The target is a bacterial GIY-YIG domain-containing protein.

Target sequence: MTKNNHFIYILTNKNHTTFYVGRTIDLIQRIYTHRQKLVEGFTKKYNLTKLVYFESGGDFESSLARERKIKKYCRAWKKNLIESINPEWKDLYNLITKT

Starting nanobody, numbered sequentially along the chain: QVQLVESGGGLVQAGDSLRLSCAASGRTSRLYSMAWFRQAPGKEREFVAAINLRDGSTYYADSVRGRFTISKDNAKNTVNLRMNSLKSEDTAIYYCAASTLNLRSMVGEYRLYEYWGQGTQVTVSS

A model of the two together, with the target as the first chain:
């Protein structure tokens, strides 16, 4: 994964009914903490551990604006965004952590 | 569920051309992207070229731009790499790779490719 980039990502549950949009500079570590439920909050409460989308690039300000924009998407728009890169709804964490 | 088989490698002289083919079989309708990577002895695996199987968009590493052409051929499940003006620096094992993701600018991230071929050796002598 590219160093020093900001990532925007989307987590969901098994049934793809609830979505969490987040931003991080360390995608693998951040998704690991969600999967281990090490942080109290929305993703632990609703069991959102499946990484279905991420994008990289841009500086801090642009990534923050992008995150805010995606957070406002209705469910259908979030699903469209996810399917634009991940039409099979694969758990992308399994890909980015393989050696 | 997807198998990739490369062919067309060999020994050629600098300045020659060579054509690699990658045949995909199995559940190939799931594939969105295919690419070529290469690895020379003692070096890390390097992105060469990629093609989006749905819209035909192509992507190239700077080191091969203008010399190599990736294309999708008549079976929809076969991707070719035409390599012109070969240099000794092009000597490597060339691997075909495929992904079910629409990779866009991430085409160079080898971890995002789910299926890989066994590789075919290309050797360019002076």
């Amino acid at each position: 994964m590219t160093k020093n980039n900001h990532f925007i990502y989307i987590l969901t549950n098994k049934n793809h009914t609830t979505f969490y949009v987040g931003r991080t500079i360390d995608l693998i570590q951040r998704i690991y903490t969600h999967r281990q439920k090490l942080v109290e909050g929305f993703t632990k409460k609703y069991n959102l551990t499946k990484l279905v989308y991420f994008e990289s690039g841009g500086d801090f300000e642009s990534s923050l604006a992008r995150e805010r924009k995606i957070k406002k998407y209705c469910r259908a728009w979030k699903k469209n965004l996810i399917e634009s890169i991940n039409p099979e709804w694969k758990d992308l964490y399994n890909l980015i952590t393989k050696t | 569920q997807v198998q990739l088989v490369e062919s067309g490698g060999g020994l050629v002289q600098a300045g020659d051309s060579l054509r690699l083919s990658c045949a995909a079989s199995g559940r190939t309708s799931r594939l969105y992207s295919m690419a070529w990577f290469r690895q020379a002895p003692g070096k890390e695996r390097e992105f060469v070229a990629a093609i989006n199987l749905r819209d035909g968009s192509t992507y190239y590493a700077d080191s091969v731009r203008g010399r190599f052409t990736i294309s999708k051929d008549n079976a929809k499940n076969t991707v070719n790499l035409r390599m012109n003006s070969l240099k000794s620096e092009d000597t490597a094992i060339y691997y075909c790779a495929a992904s079910t993701l629409n990779l866009r600018s991430m085409v160079g991230e080898y971890r995002l490719y789910e299926y890989w071929g066994q590789g075919t050796q290309v050797t360019v002598s002076s």

All structures and outcomes here are model predictions, untested by experiment.

The first trial paired Tyr32Trp in CDR1 with Tyr115Phe in CDR3. The binder bearing both was predicted to engage the target more tightly than the starting design, and became the current lead. Trp32 rested against the target's Pro87, as the tyrosine had, while position 115 lost a glancing contact with target Lys90. A broader ring may cover proline better, but neither substitution was tested alone.

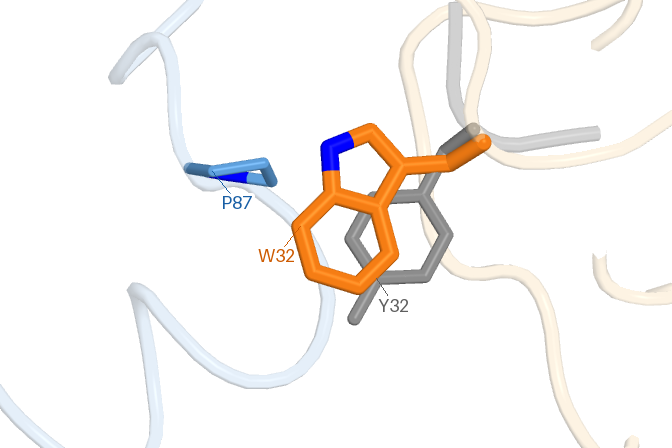
Tyr32Trp beside target Pro87, with the old side chain in gray, the new one in orange and the target in blue. In every panel, a dashed line is a polar contact in that particular model; the discussion ignores those that don't recur across predictions.

Under Thr100Ser and Met106Gln, both in CDR3, the interface was expected to become far weaker than the current lead's. Thr100 had hydrogen-bonded to target Lys90, and Met106 had lain against target Phe54. The variant could not be placed reliably and was dropped. Polar glutamine may suit that aromatic surface poorly, though losing threonine's methyl group could also have mattered.

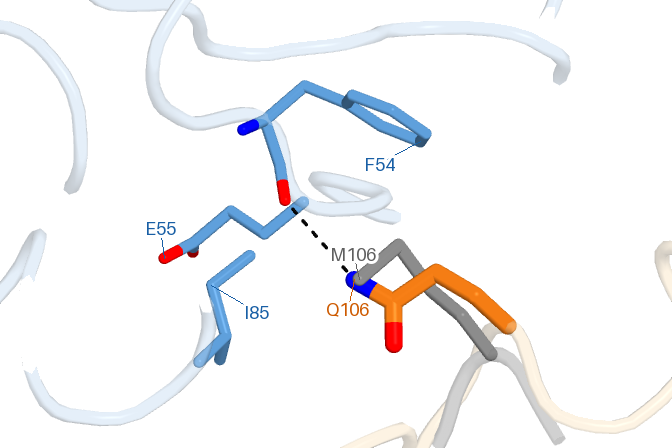
Met106Gln with target Phe54, Glu55 and Ile85.

A variant combining Arg30Pro in CDR1 with Tyr113Arg in CDR3 was modelled to associate far less readily than the current lead. Arg30 had formed a salt bridge with target Glu88, despite the like charge of target Lys90 nearby, while Tyr113 had only grazed target Lys98. No dependable binding arrangement emerged. Removing the bridging charge was a plausible cause, but the two effects could not be separated.

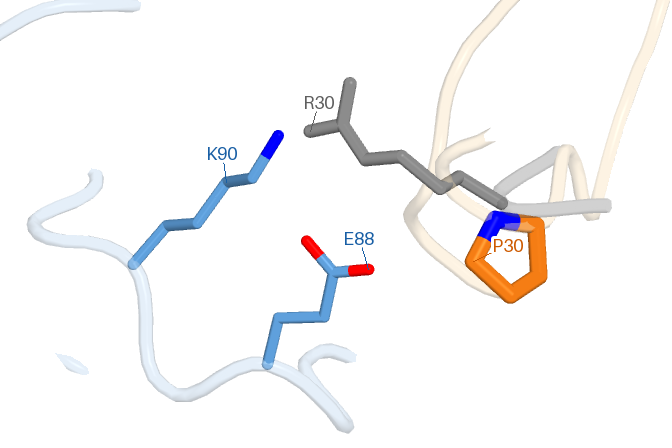
Arg30Pro with target Glu88 and Lys90.

Next came Arg111Met in CDR3, and predicted affinity worsened. Arginine had both leaned on target Ile96 and hydrogen-bonded to its backbone. Methionine preserved the packing, but its side chain cannot donate a hydrogen bond, which probably explained the loss.

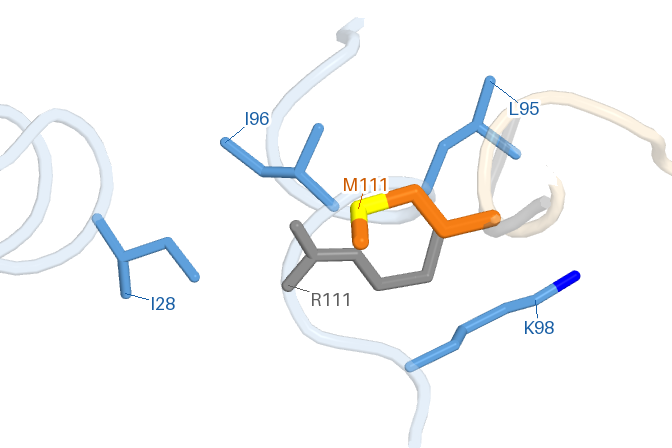
Arg111Met among target Ile28, Leu95, Ile96 and Lys98.

The binder bearing Leu112Pro in CDR3 was predicted to hold the target far less tightly than the current lead. Leucine had nestled against the target's hydrophobic Phe54 and Leu95; with proline, the binder's placement became uncertain. Proline has less reach and restricts the backbone, so it may have spoiled both the packing and the loop's shape.

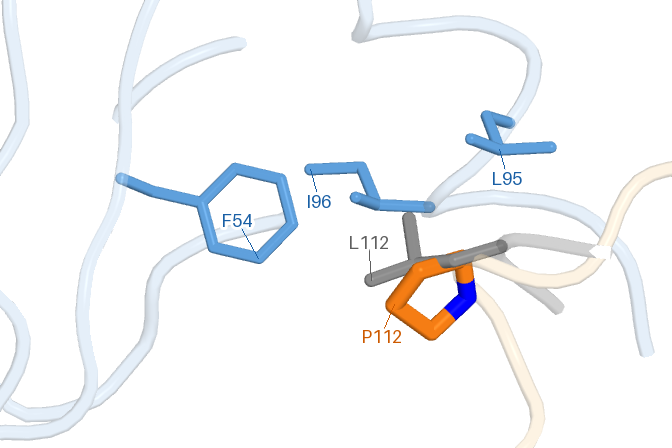
Leu112Pro beside target Phe54, Leu95 and Ile96.

With Thr100Trp and Asn102Leu in CDR3, the computed interface became much weaker. In the current lead, Thr100 hydrogen-bonded to target Lys90. Asn102 bonded through its side chain to the backbone of target Ser84, and met target Ile85 through both packing and a backbone-to-backbone hydrogen bond. The variant had no trustworthy fit, perhaps because larger, greasier groups had replaced polar ones.

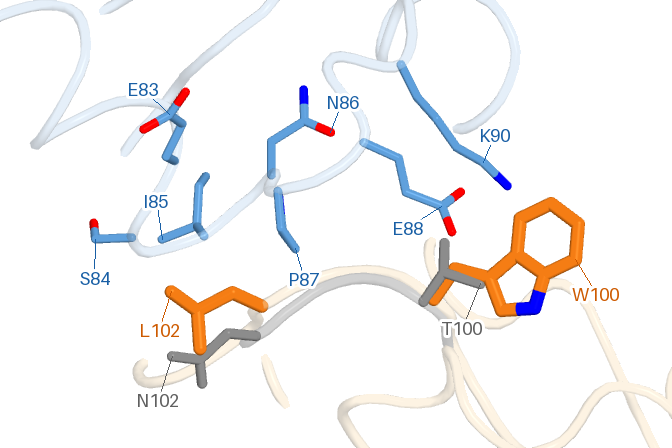
Thr100Trp and Asn102Leu laid onto the earlier design's pose, with target Glu83 through Glu88 and Lys90.

The Leu101Phe variant, also altered in CDR3, was predicted to associate far less readily than the current lead. Leu101 had been tucked against target Asn86 and Leu92, and phenylalanine yielded no convincing complex. Both side chains are hydrophobic, which suggested that shape mattered here: a wide, flat ring may not fit where a branched chain does.

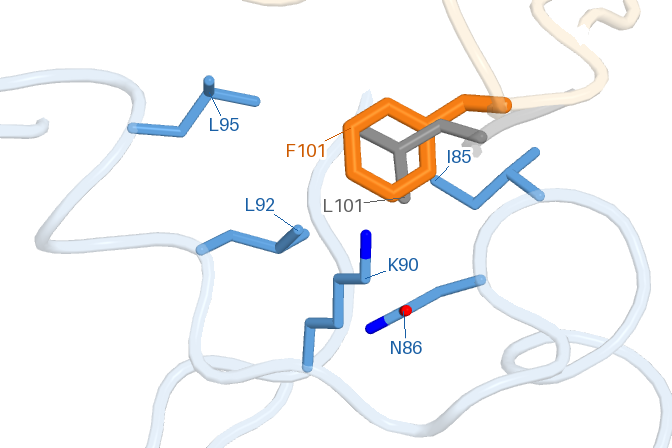
Leu101Phe among target Ile85, Asn86, Lys90, Leu92 and Leu95.

The following trial made Asn102Glu, and modelled affinity fell sharply. Asparagine's contacts with target Ser84 and Ile85 gave way to an unresolved binding mode. Its amide can donate a hydrogen bond to a backbone carbonyl, whereas the longer, negatively charged glutamate cannot, a likely reason for the drop.

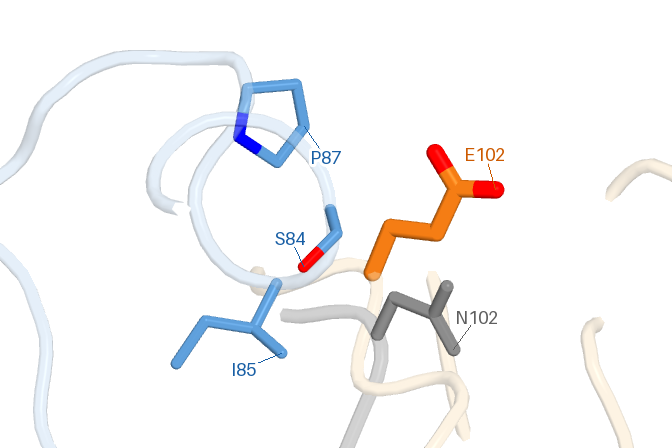
Asn102Glu near target Ser84, Ile85 and Pro87.

Carrying Leu101Tyr and Met106Val, the binder was expected to engage the target much less tightly than the current lead. Leu101 had contacted target Asn86 and Leu92, and Met106 target Phe54, but the replacements could not be located with confidence. The result was consistent with rings fitting poorly at 101, although valine's shorter reach may have contributed.

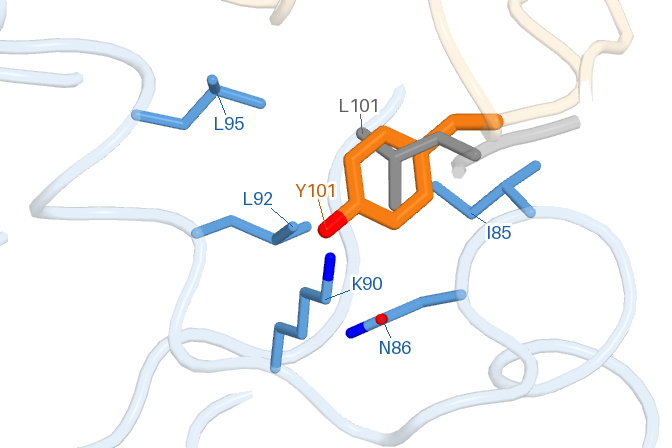
Leu101Tyr among target Ile85, Asn86, Lys90, Leu92 and Leu95.

Under Glu114Ser in CDR3, the interface was predicted to weaken. Glutamate had made a salt bridge with target Lys90. The binder now sat differently, with serine hydrogen-bonding to target Ser56, so the charge pair may have helped set the original orientation.

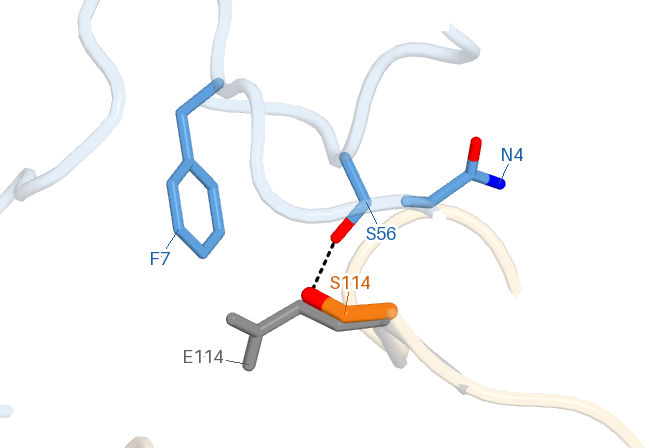
Glu114Ser with target Asn4, Phe7 and Ser56, the old binder laid onto the new pose.

The Tyr113Asp variant was computed to associate far less readily than the current lead. Tyrosine had merely brushed target Lys98, and aspartate found no lasting partner. However, the binder shifted, and its Arg111 lost both the packing and the hydrogen bond with target Ile96. Tyr113 may therefore have supported the loop that positioned its neighbours.

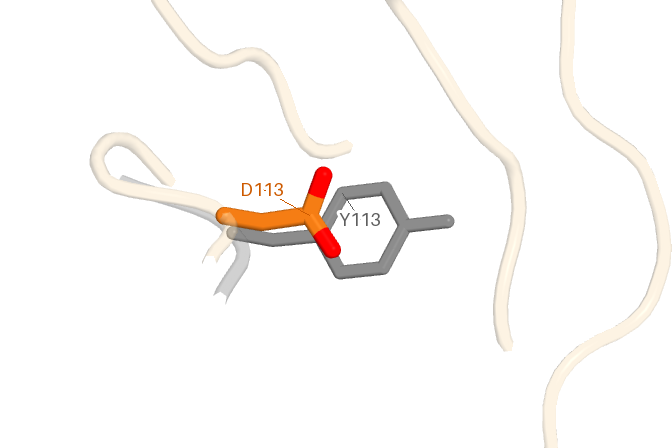
Tyr113Asp, with no target residue close enough to be drawn.

Arg111Val followed, and predicted affinity declined. Like methionine, valine stayed against target Ile96 but gave up the hydrogen bond to its backbone. A new contact between binder Glu109 and target Met1 apparently did not compensate. Hydrophobic packing alone again seemed insufficient at 111.

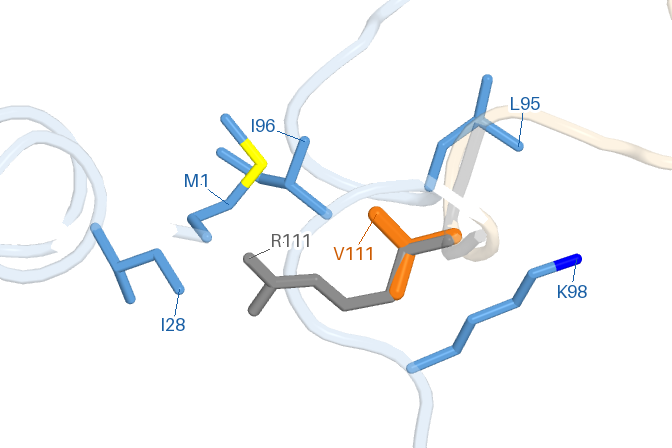
Arg111Val with target Met1, Ile28, Leu95, Ile96 and Lys98.

The binder bearing Asn102Tyr was modelled to grip the target far less tightly than the current lead. The main-chain hydrogen bond to target Ile85 survived, and tyrosine settled against target Ser84. Gone were the packing with Ile85 and the side-chain bond to Ser84's backbone. Together with the earlier replacements, this pointed to a need for a compact hydrogen-bond donor.

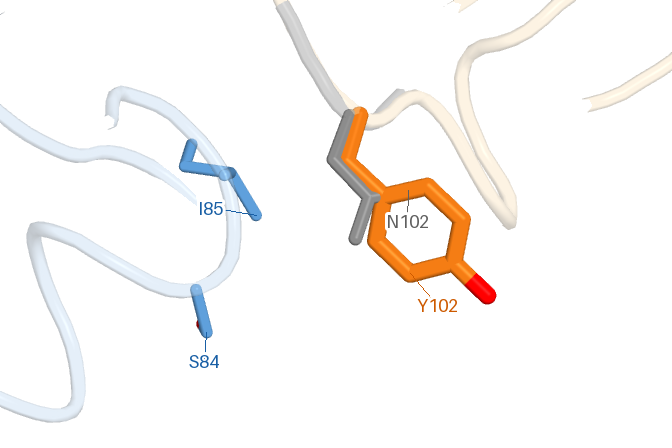
Asn102Tyr beside target Ser84 and Ile85.

Under Met106Tyr, the interface was predicted to become stronger, and this variant took over as the current lead. Tyrosine kept methionine's contact with target Phe54 and added hydrogen bonds to the backbone and side chain of target Ser56. Elsewhere, binder Arg104 gained packing with target Ile85, binder Arg111 traded its hydrogen bond to target Ile96 for packing and a backbone hydrogen bond with target Lys98, and binder Leu112 lost touch with Phe54. An aromatic ring plausibly suited this strand of the target, though the surrounding adjustments may also have helped.

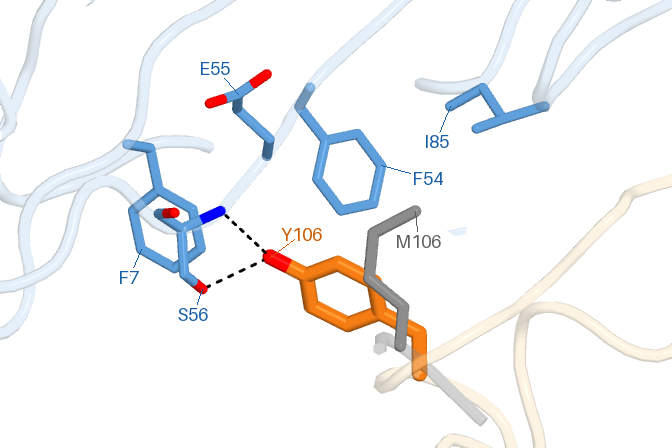
Met106Tyr with target Phe7, Phe54, Glu55, Ser56 and Ile85.

The Arg30Asp variant was expected to associate much less readily than the current lead. Reversing the charge replaced the salt bridge to target Glu88 with two acids close together, which probably repelled each other. Binder Thr100 also lost its packing with target Glu88 and Lys90, as did binder Arg104 with target Ile85. Contacts gained by binder Leu112 and Glu114, with target Phe54 and Leu95 respectively, seemed too little to offset this.

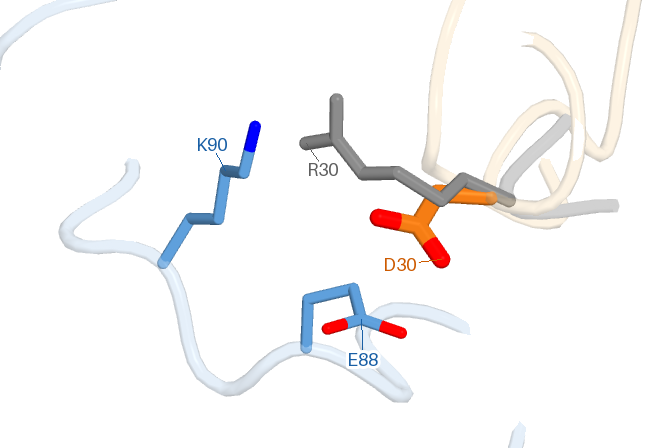
Arg30Asp near target Glu88 and Lys90.

Then came Tyr106Phe. Predicted affinity improved, making this the current lead. Removing the hydroxyl ended the hydrogen bonds to target Ser56, but the ring now lay against target Phe7, Phe54, Glu55 and Ser56, and binder Leu112 regained its contact with Phe54. This suggested that tyrosine's advantage over methionine had owed more to its ring than to its hydrogen bonds.

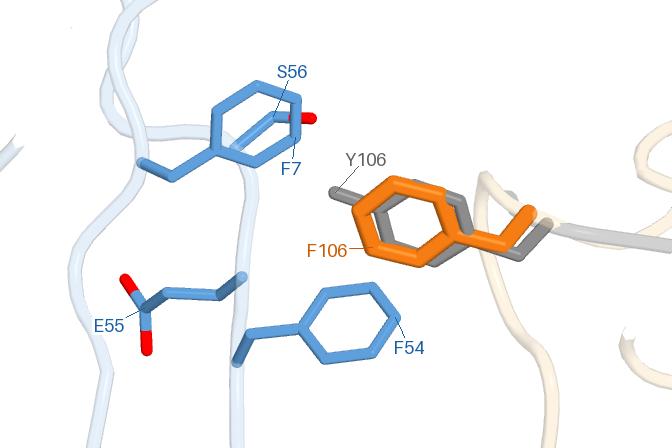
Tyr106Phe with target Phe7, Phe54, Glu55 and Ser56.

That design was the best overall. It carried Tyr32Trp, Met106Phe and Tyr115Phe, and was predicted to bind far better than the starting nanobody.

Final sequence: QVQLVESGGGLVQAGDSLRLSCAASGRTSRLWSMAWFRQAPGKEREFVAAINLRDGSTYYADSVRGRFTISKDNAKNTVNLRMNSLKSEDTAIYYCAASTLNLRSFVGEYRLYEFWGQGTQVTVSS

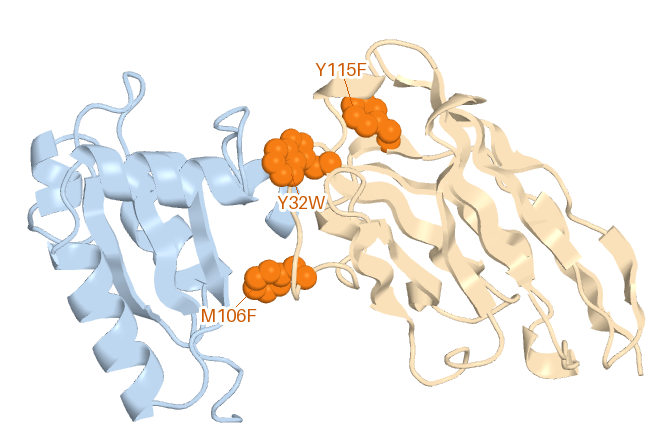
The whole final complex, with the target in pale blue, the binder in pale orange and the side chains that differ from the start as orange spheres.

For this target, the predictions favored a binder whose CDR3 combined well-fitted hydrophobic groups with specific polar contacts. Position 106 did best with an aromatic ring, phenylalanine above tyrosine, against the target's strands around Phe7 and Phe54. Leucine suited position 101, against target Asn86 and Leu92, and position 112, against target Phe54 and Leu95. Trp32, beside target Pro87, and Phe115 were favored as a pair.

Among the polar positions, the predictions preferred a compact asparagine at 102 for target Ser84 and Ile85, and arginine at 111 for packing and hydrogen bonding around target Ile96 and Lys98. They also favored complementary charges, with binder Arg30 facing target Glu88 and binder Glu114 facing target Lys90. Thr100 looked worth keeping, though it was never changed alone, as did Tyr113 despite its light contact. The choices to avoid, by these predictions, were acids at 30, 102 or 113, aromatic rings at 101 or 102, purely hydrophobic side chains at 111, proline at 112 and loss of the negative charge at 114.